# Design review: a minibinder for a Pseudomonas antitoxin domain

This site poses a problem of mixed chemistry: a binder must cover a stretch of nonpolar, largely helical surface while accommodating the acidic and basic side chains around it. The target is an antitoxin Xre/MbcA/ParS-like toxin-binding domain-containing protein from Pseudomonas. Every structure and binding outcome here is computed, and none is measured.

Target sequence: MLGTDTGQLSQVMVYKLTVKGFELKDVQDMLSISDLYSTNKIMSRIVGKSIRTIQRQGSSKQPAHLNSQQSAVAFQYAKVLEHATHVFGDQKLAEEWLGRPCKYLDGDVPLDVIDNPIGFQTVEDYLERIEYGVYQ

Starting binder: GEEEEEEIEEEVEELLEEIYEEMLELLFENPNNEKVVQKLFMYMFMFRLVKMSGIKPKRKKKMLKKIKKYVKELKKYIKKQ

Backbone model:
């Protein structure tokens, strides 16, 4: 049986992939795994008014792609969901936490700040504190 | 019923093992192919999210079959190289 932790891909690899841009279809499929993200139309927040422009650029031979900034934001949402699910042990619990006001964020909802790189890092830092809080 | 759900759960476990092993083999065999690495990164991310999800087994099976299809398409792409 091969190694068990596929989440250890290097940050350099992630950076290079977001610079190239993710395919629209792949991001849509990824986000569809979360009922919270689907219900809150996170795909629309990532692409906004650009979705029609992106769709028009795609063809049967060259699939539509997100730009670098949109791809980075898509990664931020996916990473937070994965990390929170790991920390809380269950995706439903993770989604409940993501969707309600958080004291660590001065009452802001984690889901609402992830599209901002500073907000994303703040949420990630908090999840790390929860994950390792027994040792702090 | 309960028997049908148990059968689906067994199928989900088989799909999880098959897909994971296949993705890792492709990554190790093609570490310098940027398109392959990009696709495997996304499929591995989707795989981890589906595996960790609390969604119903029937829905999980459907999503895993979709990932398996994507991995097969990637294998065909590599074979044509």
């Amino acid at each position: 049986m091969l190694g068990t932790d596929t989440g250890q891909l290097s940050q350099v690899m992630v950076y290079k992939l977001t610079v190239k841009g993710f395919e629209l279809k792949d991001v849509q499929d990824m986000l569809s795994i979360s009922d919270l993200y689907s219900t809150n139309k996170i795909m629309s927040r990532i692409v906004g008014k650009s979705i029609r422009t992106i769709q028009r650029q795609g063809s049967s031979k060259q699939p539509a792609h997100l730009n670098s900034q949109q791809s980075a934001v898509a990664f931020q949402y996916a990473k937070v969901l994965e990390h929170a699910t790991h920390v809380f042990g269950d995706q439903k619990l993770a989604e409940e936490w993501l969707g309600r006001p958080c004291k660590y964020l001065d009452g802001d909802v984690p889901l609402d700040v992830i599209d901002n790189p500073i907000g994303f890092q703040t949420v990630e830092d908090y999840l790390e504190r929860i994950e390792y809080g027994v040792y702090q | 019923g309960e028997e049908e759900e148990e059968e689906i759960e067994e199928e989900v476990e088989e799909l999880l093992e098959e897909i994971y092993e296949e993705m890792l083999e492709l990554l190790f065999e093609n570490p310098n192919n940027e398109k392959v690495v990009q696709k495997l990164f996304m499929y591995m991310f989707m795989f981890r999210l589906v595996k960790m999800s609390g969604i119903k087994p029937k829905r999980k099976k459907k999503m895993l079959k979709k990932i398996k299809k994507y991995v097969k398409e990637l294998k065909k792409y590599i074979k044509k190289q």

The 81-residue binder lays its second helix along the site, flanked by the first and third. Each mutant is built on and compared with the baseline, the best design up to that point. All mutations are in the binder.

## The Ile33 region and the flanking helices

With p.Met46Tyr/p.Arg59Glu, predicted binding is down against the starting design. Met46 originally lies against target Asp29, Met30 and Ile33, while Arg59 pairs with target Asp35 and hydrogen-bonds to the Ser32 backbone. The mutant has no reliable pose, so crowding by tyrosine and repulsion between the acids remain conjectures.

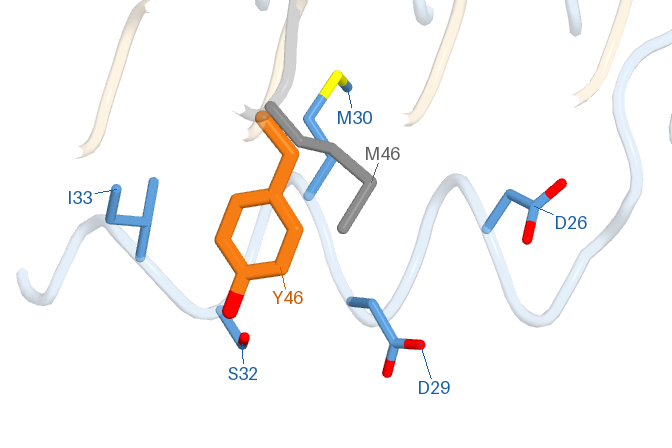
Position 46 in p.Met46Tyr, with the old side chain gray, the new one orange, and target residues including Asp29, Met30 and Ile33 blue. In every panel, a dashed line is a polar contact in that particular model; some don't hold up in repeat predictions, and the text doesn't count them.

When p.Leu49Thr/p.Lys66Leu is introduced, the modelled complex is about as tight as before. Thr49 keeps target Ile33 and Leu81, exchanging Met30 and Glu82 for Thr85. Leu66 gives up the salt bridge to target Asp29, while binder Lys35 gains one to target Glu23. Gains and losses may cancel, and the baseline stands.

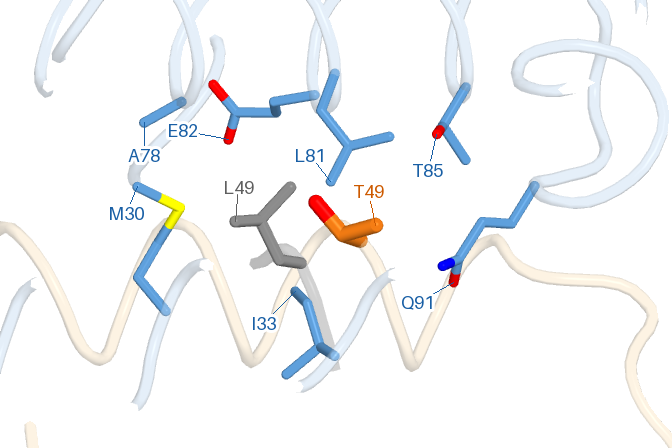
The p.Leu49Thr mutation beside target Met30, Ile33, Leu81, Glu82 and Thr85.

The binder carrying p.Arg59Glu/p.Lys66Ile is predicted to underperform the baseline by far. It removes the lysine and arginine that pair with target Asp29 and Asp35, and its placement is uncertain. Both mutants containing Glu59 fare poorly, suggesting that an acid is unwelcome near target Asp35, though neither isolates it.

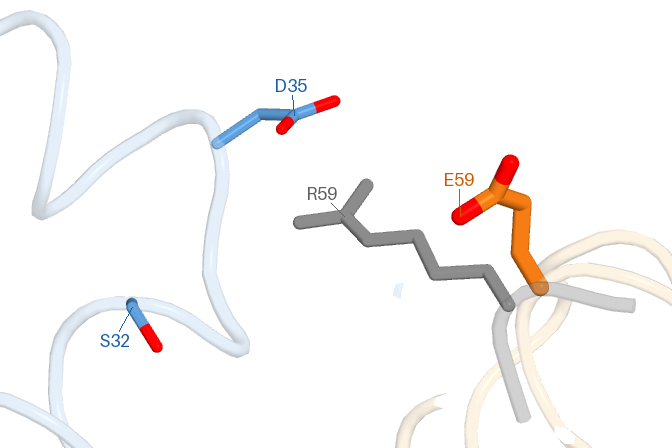
The p.Arg59Glu mutation with target Ser32 and Asp35.

The mutation p.Glu21Arg brings essentially no change in expected binding and is set aside. Neither side chain at this first-helix position makes lasting contact with the target, which probably explains why reversing the charge matters so little.

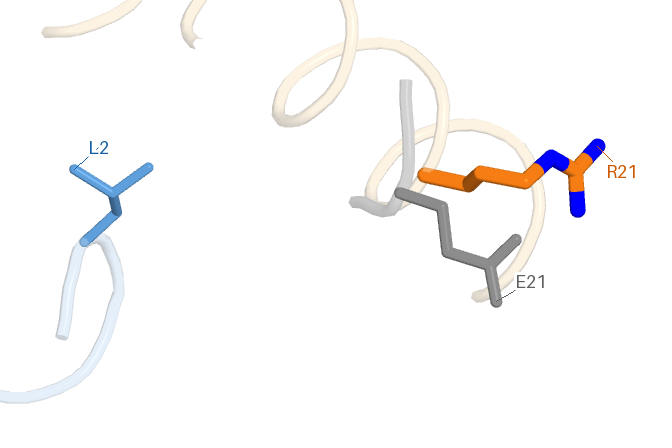
The p.Glu21Arg mutation with target Leu2.

With p.Leu49Ile, predicted binding is sharply up, and this becomes the baseline. Isoleucine retains target Ile33, Leu81 and Glu82 and trades Met30 for Gln91. Elsewhere, binder Met44 meets target Leu2 and the binder's Gly54 backbone bonds to target Asp90, while contacts with target Thr6 disappear. Branching nearer the backbone may seat the helix better without altering its nonpolar character.

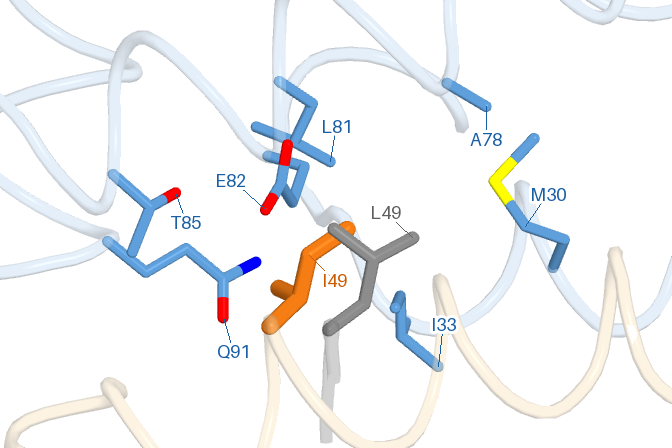
The p.Leu49Ile mutation among target Met30, Ile33, Leu81, Glu82 and Gln91.

When p.Arg59Lys is introduced, the complex is predicted to be tighter, and the mutation is kept. By this stage Arg59 only grazes target Asp35, and lysine does the same. The positive charge is preserved, but the contacts do not explain the gain.

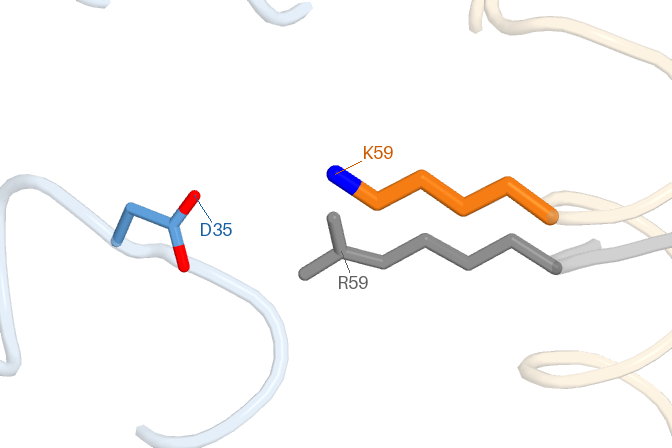
The p.Arg59Lys mutation with target Asp35.

## The second helix and its neighbors

The binder carrying p.Met42Thr falls far short of the baseline in modelled binding. Methionine spans target Phe22, Asp26 and Met30, whereas threonine reaches only Phe22. A long, flexible, nonpolar side chain appears to fill this space better than a short, branched one.

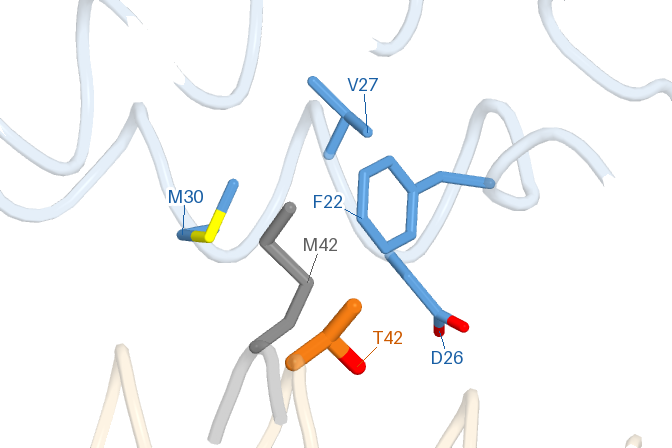
The p.Met42Thr mutation facing target Phe22, Asp26, Val27 and Met30.

The mutation p.Ser53Gly leaves predicted binding about level and is not retained. Serine, at the end of the second helix, only brushes target Thr85, Asp90 and Gln91. Glycine makes a backbone-to-backbone hydrogen bond with target Gln91, but binder Gly54 loses its bond to target Asp90 and binder Met52 leaves target Thr85, apparently an even trade.

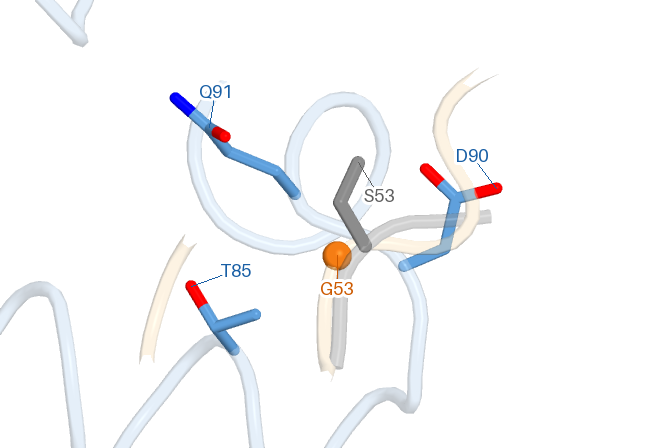
The p.Ser53Gly mutation near target Thr85, Asp90 and Gln91.

With p.Leu24Glu/p.Tyr70Leu, expected binding is up, and both join the baseline. Glu24 lightly touches target Gly3 and Thr4, where leucine had no consistent partner. Leu70 rests against target Asp29, as the tyrosine did. These small differences neither explain the gain nor reveal which mutation supplies it.

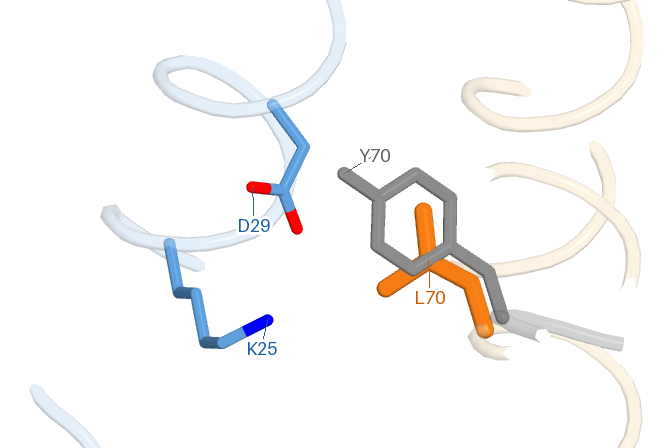
The p.Tyr70Leu mutation with target Lys25 and Asp29.

When p.Glu34Asp/p.Lys35Arg/p.Gln38Thr is introduced, the modelled complex is tighter, and all three are carried forward. Asp34 keeps the salt bridge to target Lys20 and also nestles against it. Arg35 forms a salt bridge with target Glu23, which lysine scarcely reached in the preceding baseline. Thr38 stays on target Phe22 but loses glutamine's hydrogen bonds to the Leu17 and Gly21 backbones. Better charge pairing may outweigh that loss, though the credit cannot be divided.

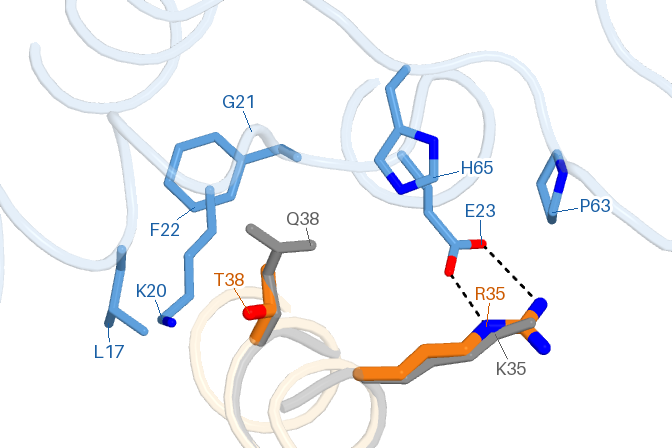
The p.Gln38Thr and p.Lys35Arg mutations with target Leu17, Lys20, Gly21, Phe22 and Glu23.

The binder carrying p.Ser53Asp roughly matches the baseline in predicted binding and is not adopted. Aspartate lies against target Gln91 and bonds to its backbone, but brings a like charge close to target Asp90. Binder Gly54 again loses its bond to that residue, and binder Thr38 leaves target Phe22. The benefits and costs seem to offset.

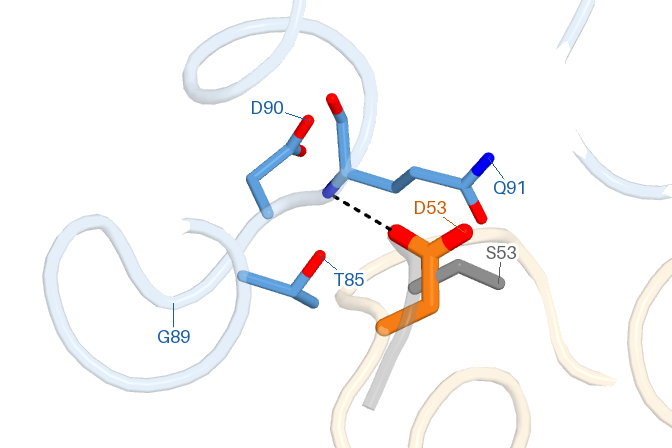
The p.Ser53Asp mutation near target Thr85, Gly89, Asp90 and Gln91.

## The edges of the site

The change p.Lys59Arg/p.Lys66Phe/p.Leu70Arg produces a steep decline in computed binding. Arg59 gains a salt bridge to target Asp35, and Phe66 replaces a hydrogen bond to target Ser32 with contact on Asp29. Arg70 leaves target Asp29 and sits near the positive Lys25, while binder Arg35 shifts from target Glu23 to His65. Repulsion may contribute, as may undoing the favorable lysine at 59.

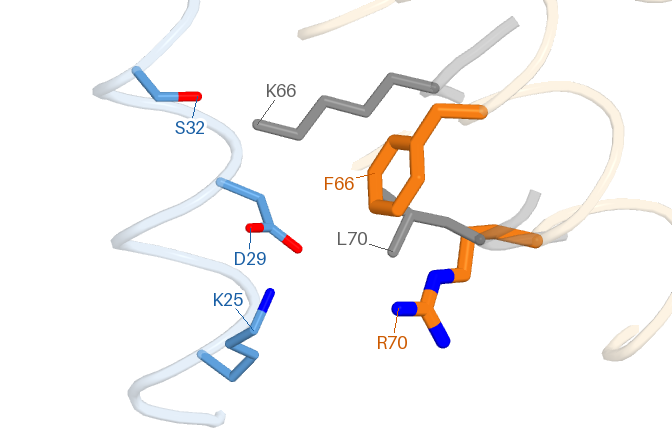
The p.Leu70Arg and p.Lys66Phe mutations with target Lys25, Asp29 and Ser32.

With p.Leu27Glu, predicted binding is down. Leucine on the first helix covers target Leu2, whereas glutamate finds no stable partner, and binder Met52 also parts from target Glu82. The target's nonpolar N-terminus appears to prefer a hydrocarbon neighbor to a charged one.

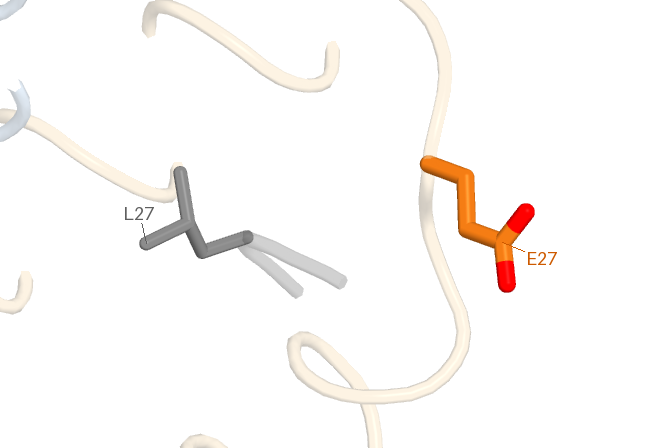
The p.Leu27Glu mutation, with the old binder overlaid on the new pose and no target residue near enough to draw.

When p.Ile55Tyr is introduced, the complex is expected to be tighter, and the baseline takes it on. Isoleucine, in the loop after the second helix, only skims target Asp90. Tyrosine both leans on target Gln91 and hydrogen-bonds to it, plausibly because its ring and hydroxyl suit this polar edge. Binder Ser53 adds a backbone bond to target Gln91 as binder Gly54 loses its bond to target Asp90.

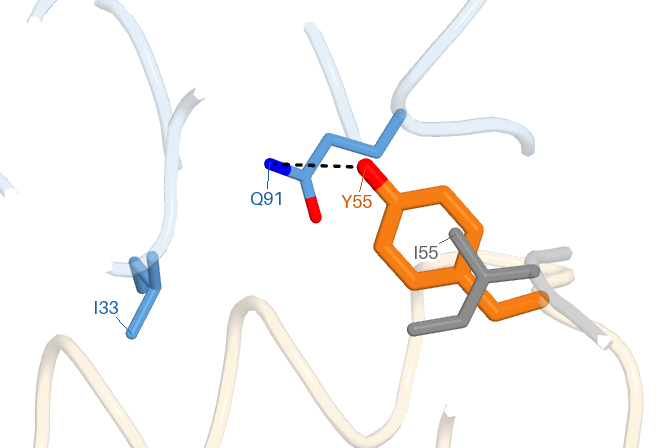
The p.Ile55Tyr mutation with target Ile33 and Gln91.

## The nonpolar face

The binder carrying p.Phe28Met/p.Met42Val/p.Met46Phe is predicted to bind far less well than the baseline. Met28 loses the ring's contact with target Met1. Val42 and Phe46 keep their predecessors' partners, but binder Ile49 parts from target Gln91 and binder Leu70 from target Asp29. Altered shapes may displace the helix, although the contacts give no single cause.

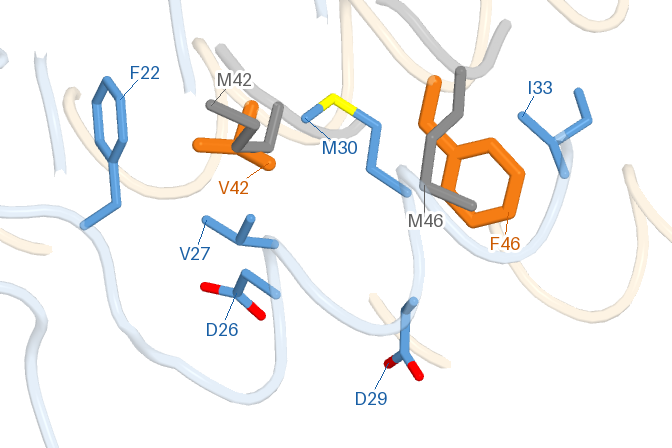
The p.Met42Val and p.Met46Phe mutations against target Phe22, Asp26, Asp29, Met30 and Ile33.

The mutation p.Ile49Ala causes a large decline in modelled binding. Alanine loses target Leu81 and Glu82 and hardly reaches Ile33 and Gln91, presumably leaving a hollow. A new salt bridge between binder Lys59 and target Asp35 does not make up for it. Since threonine was tolerated in a double mutant and isoleucine beat leucine, both bulk and shape seem to count.

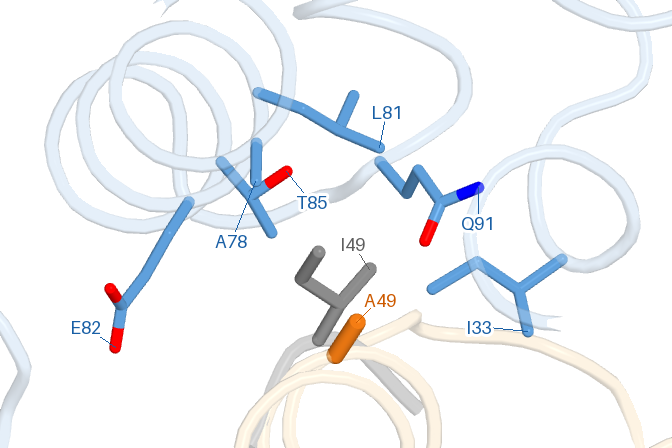
The p.Ile49Ala mutation with target Ile33, Leu81, Glu82 and Gln91.

With p.Phe41His/p.Phe45Tyr/p.Arg48Lys, predicted binding is far down. Phe41 gathers target Leu2, Val14, Leu17, Phe22 and Phe75, but the smaller, polar histidine meets only Met13 and Leu17. Tyr45 keeps target Phe75, Lys79 and Glu82 but loses Ala78, and Lys48 touches target Glu82 without arginine's salt bridge. Lost nonpolar burial is a likely cause, though all three mutations may contribute.

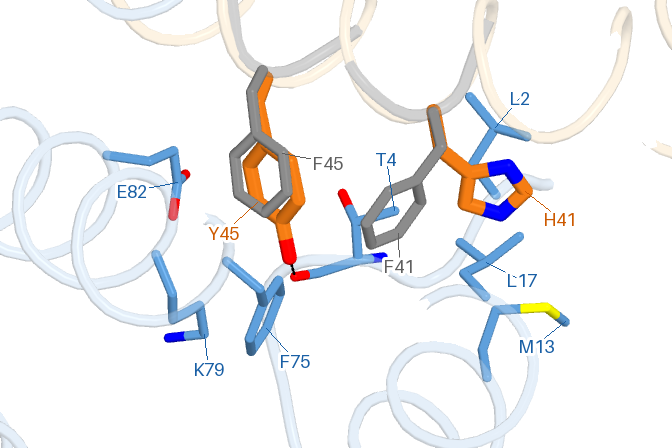
The p.Phe45Tyr and p.Phe41His mutations with target Leu2, Met13, Leu17, Phe75, Lys79 and Glu82.

## What the target wants

The best design carries p.Leu24Glu/p.Glu34Asp/p.Lys35Arg/p.Gln38Thr/p.Leu49Ile/p.Ile55Tyr/p.Arg59Lys/p.Tyr70Leu. It is predicted to bind far better than the start, with a confidently modelled interface.

Final binder: GEEEEEEIEEEVEELLEEIYEEMEELLFENPNNDRVVTKLFMYMFMFRIVKMSGYKPKKKKKMLKKIKKLVKELKKYIKKQ

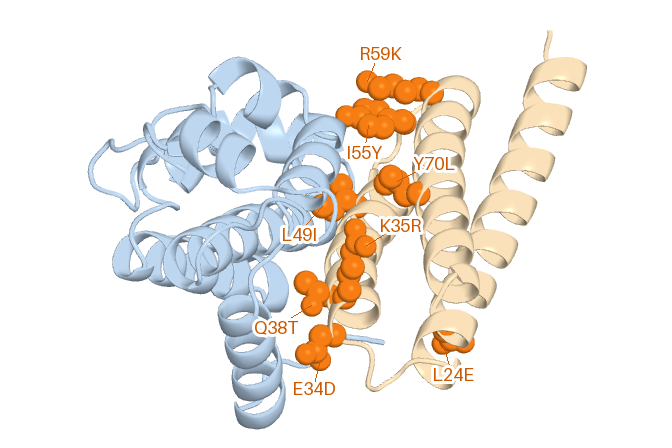
The whole final complex, with the target pale blue, the binder pale orange, and side chains that differ from the start as orange spheres.

The predictions favor a substantial nonpolar face on the binder's second helix. Single mutants give the firmest support to Ile49, between target Ile33 and Leu81, and Met42, across target Phe22 and Met30. Phe41 and Phe45 around target Phe75, and Met46 beside target Ile33, are also worth keeping, though they are altered only in combination.

Around that face, the models favor binder Leu27 against target Leu2, Tyr55 against target Gln91, and lysine over arginine at binder position 59. The best design also pairs binder Asp34 with target Lys20, binder Arg35 and Lys39 with target Glu23, and binder Arg48 with target Glu82. Binder positions 21 and 53 tolerate the substitutions tried.

The predictions argue against shortening binder residues 42 or 49 and against an acid at 27. More tentatively, they discourage a polar residue at 41, an acid at 59 near target Asp35, and a positive charge at 70 near target Lys25.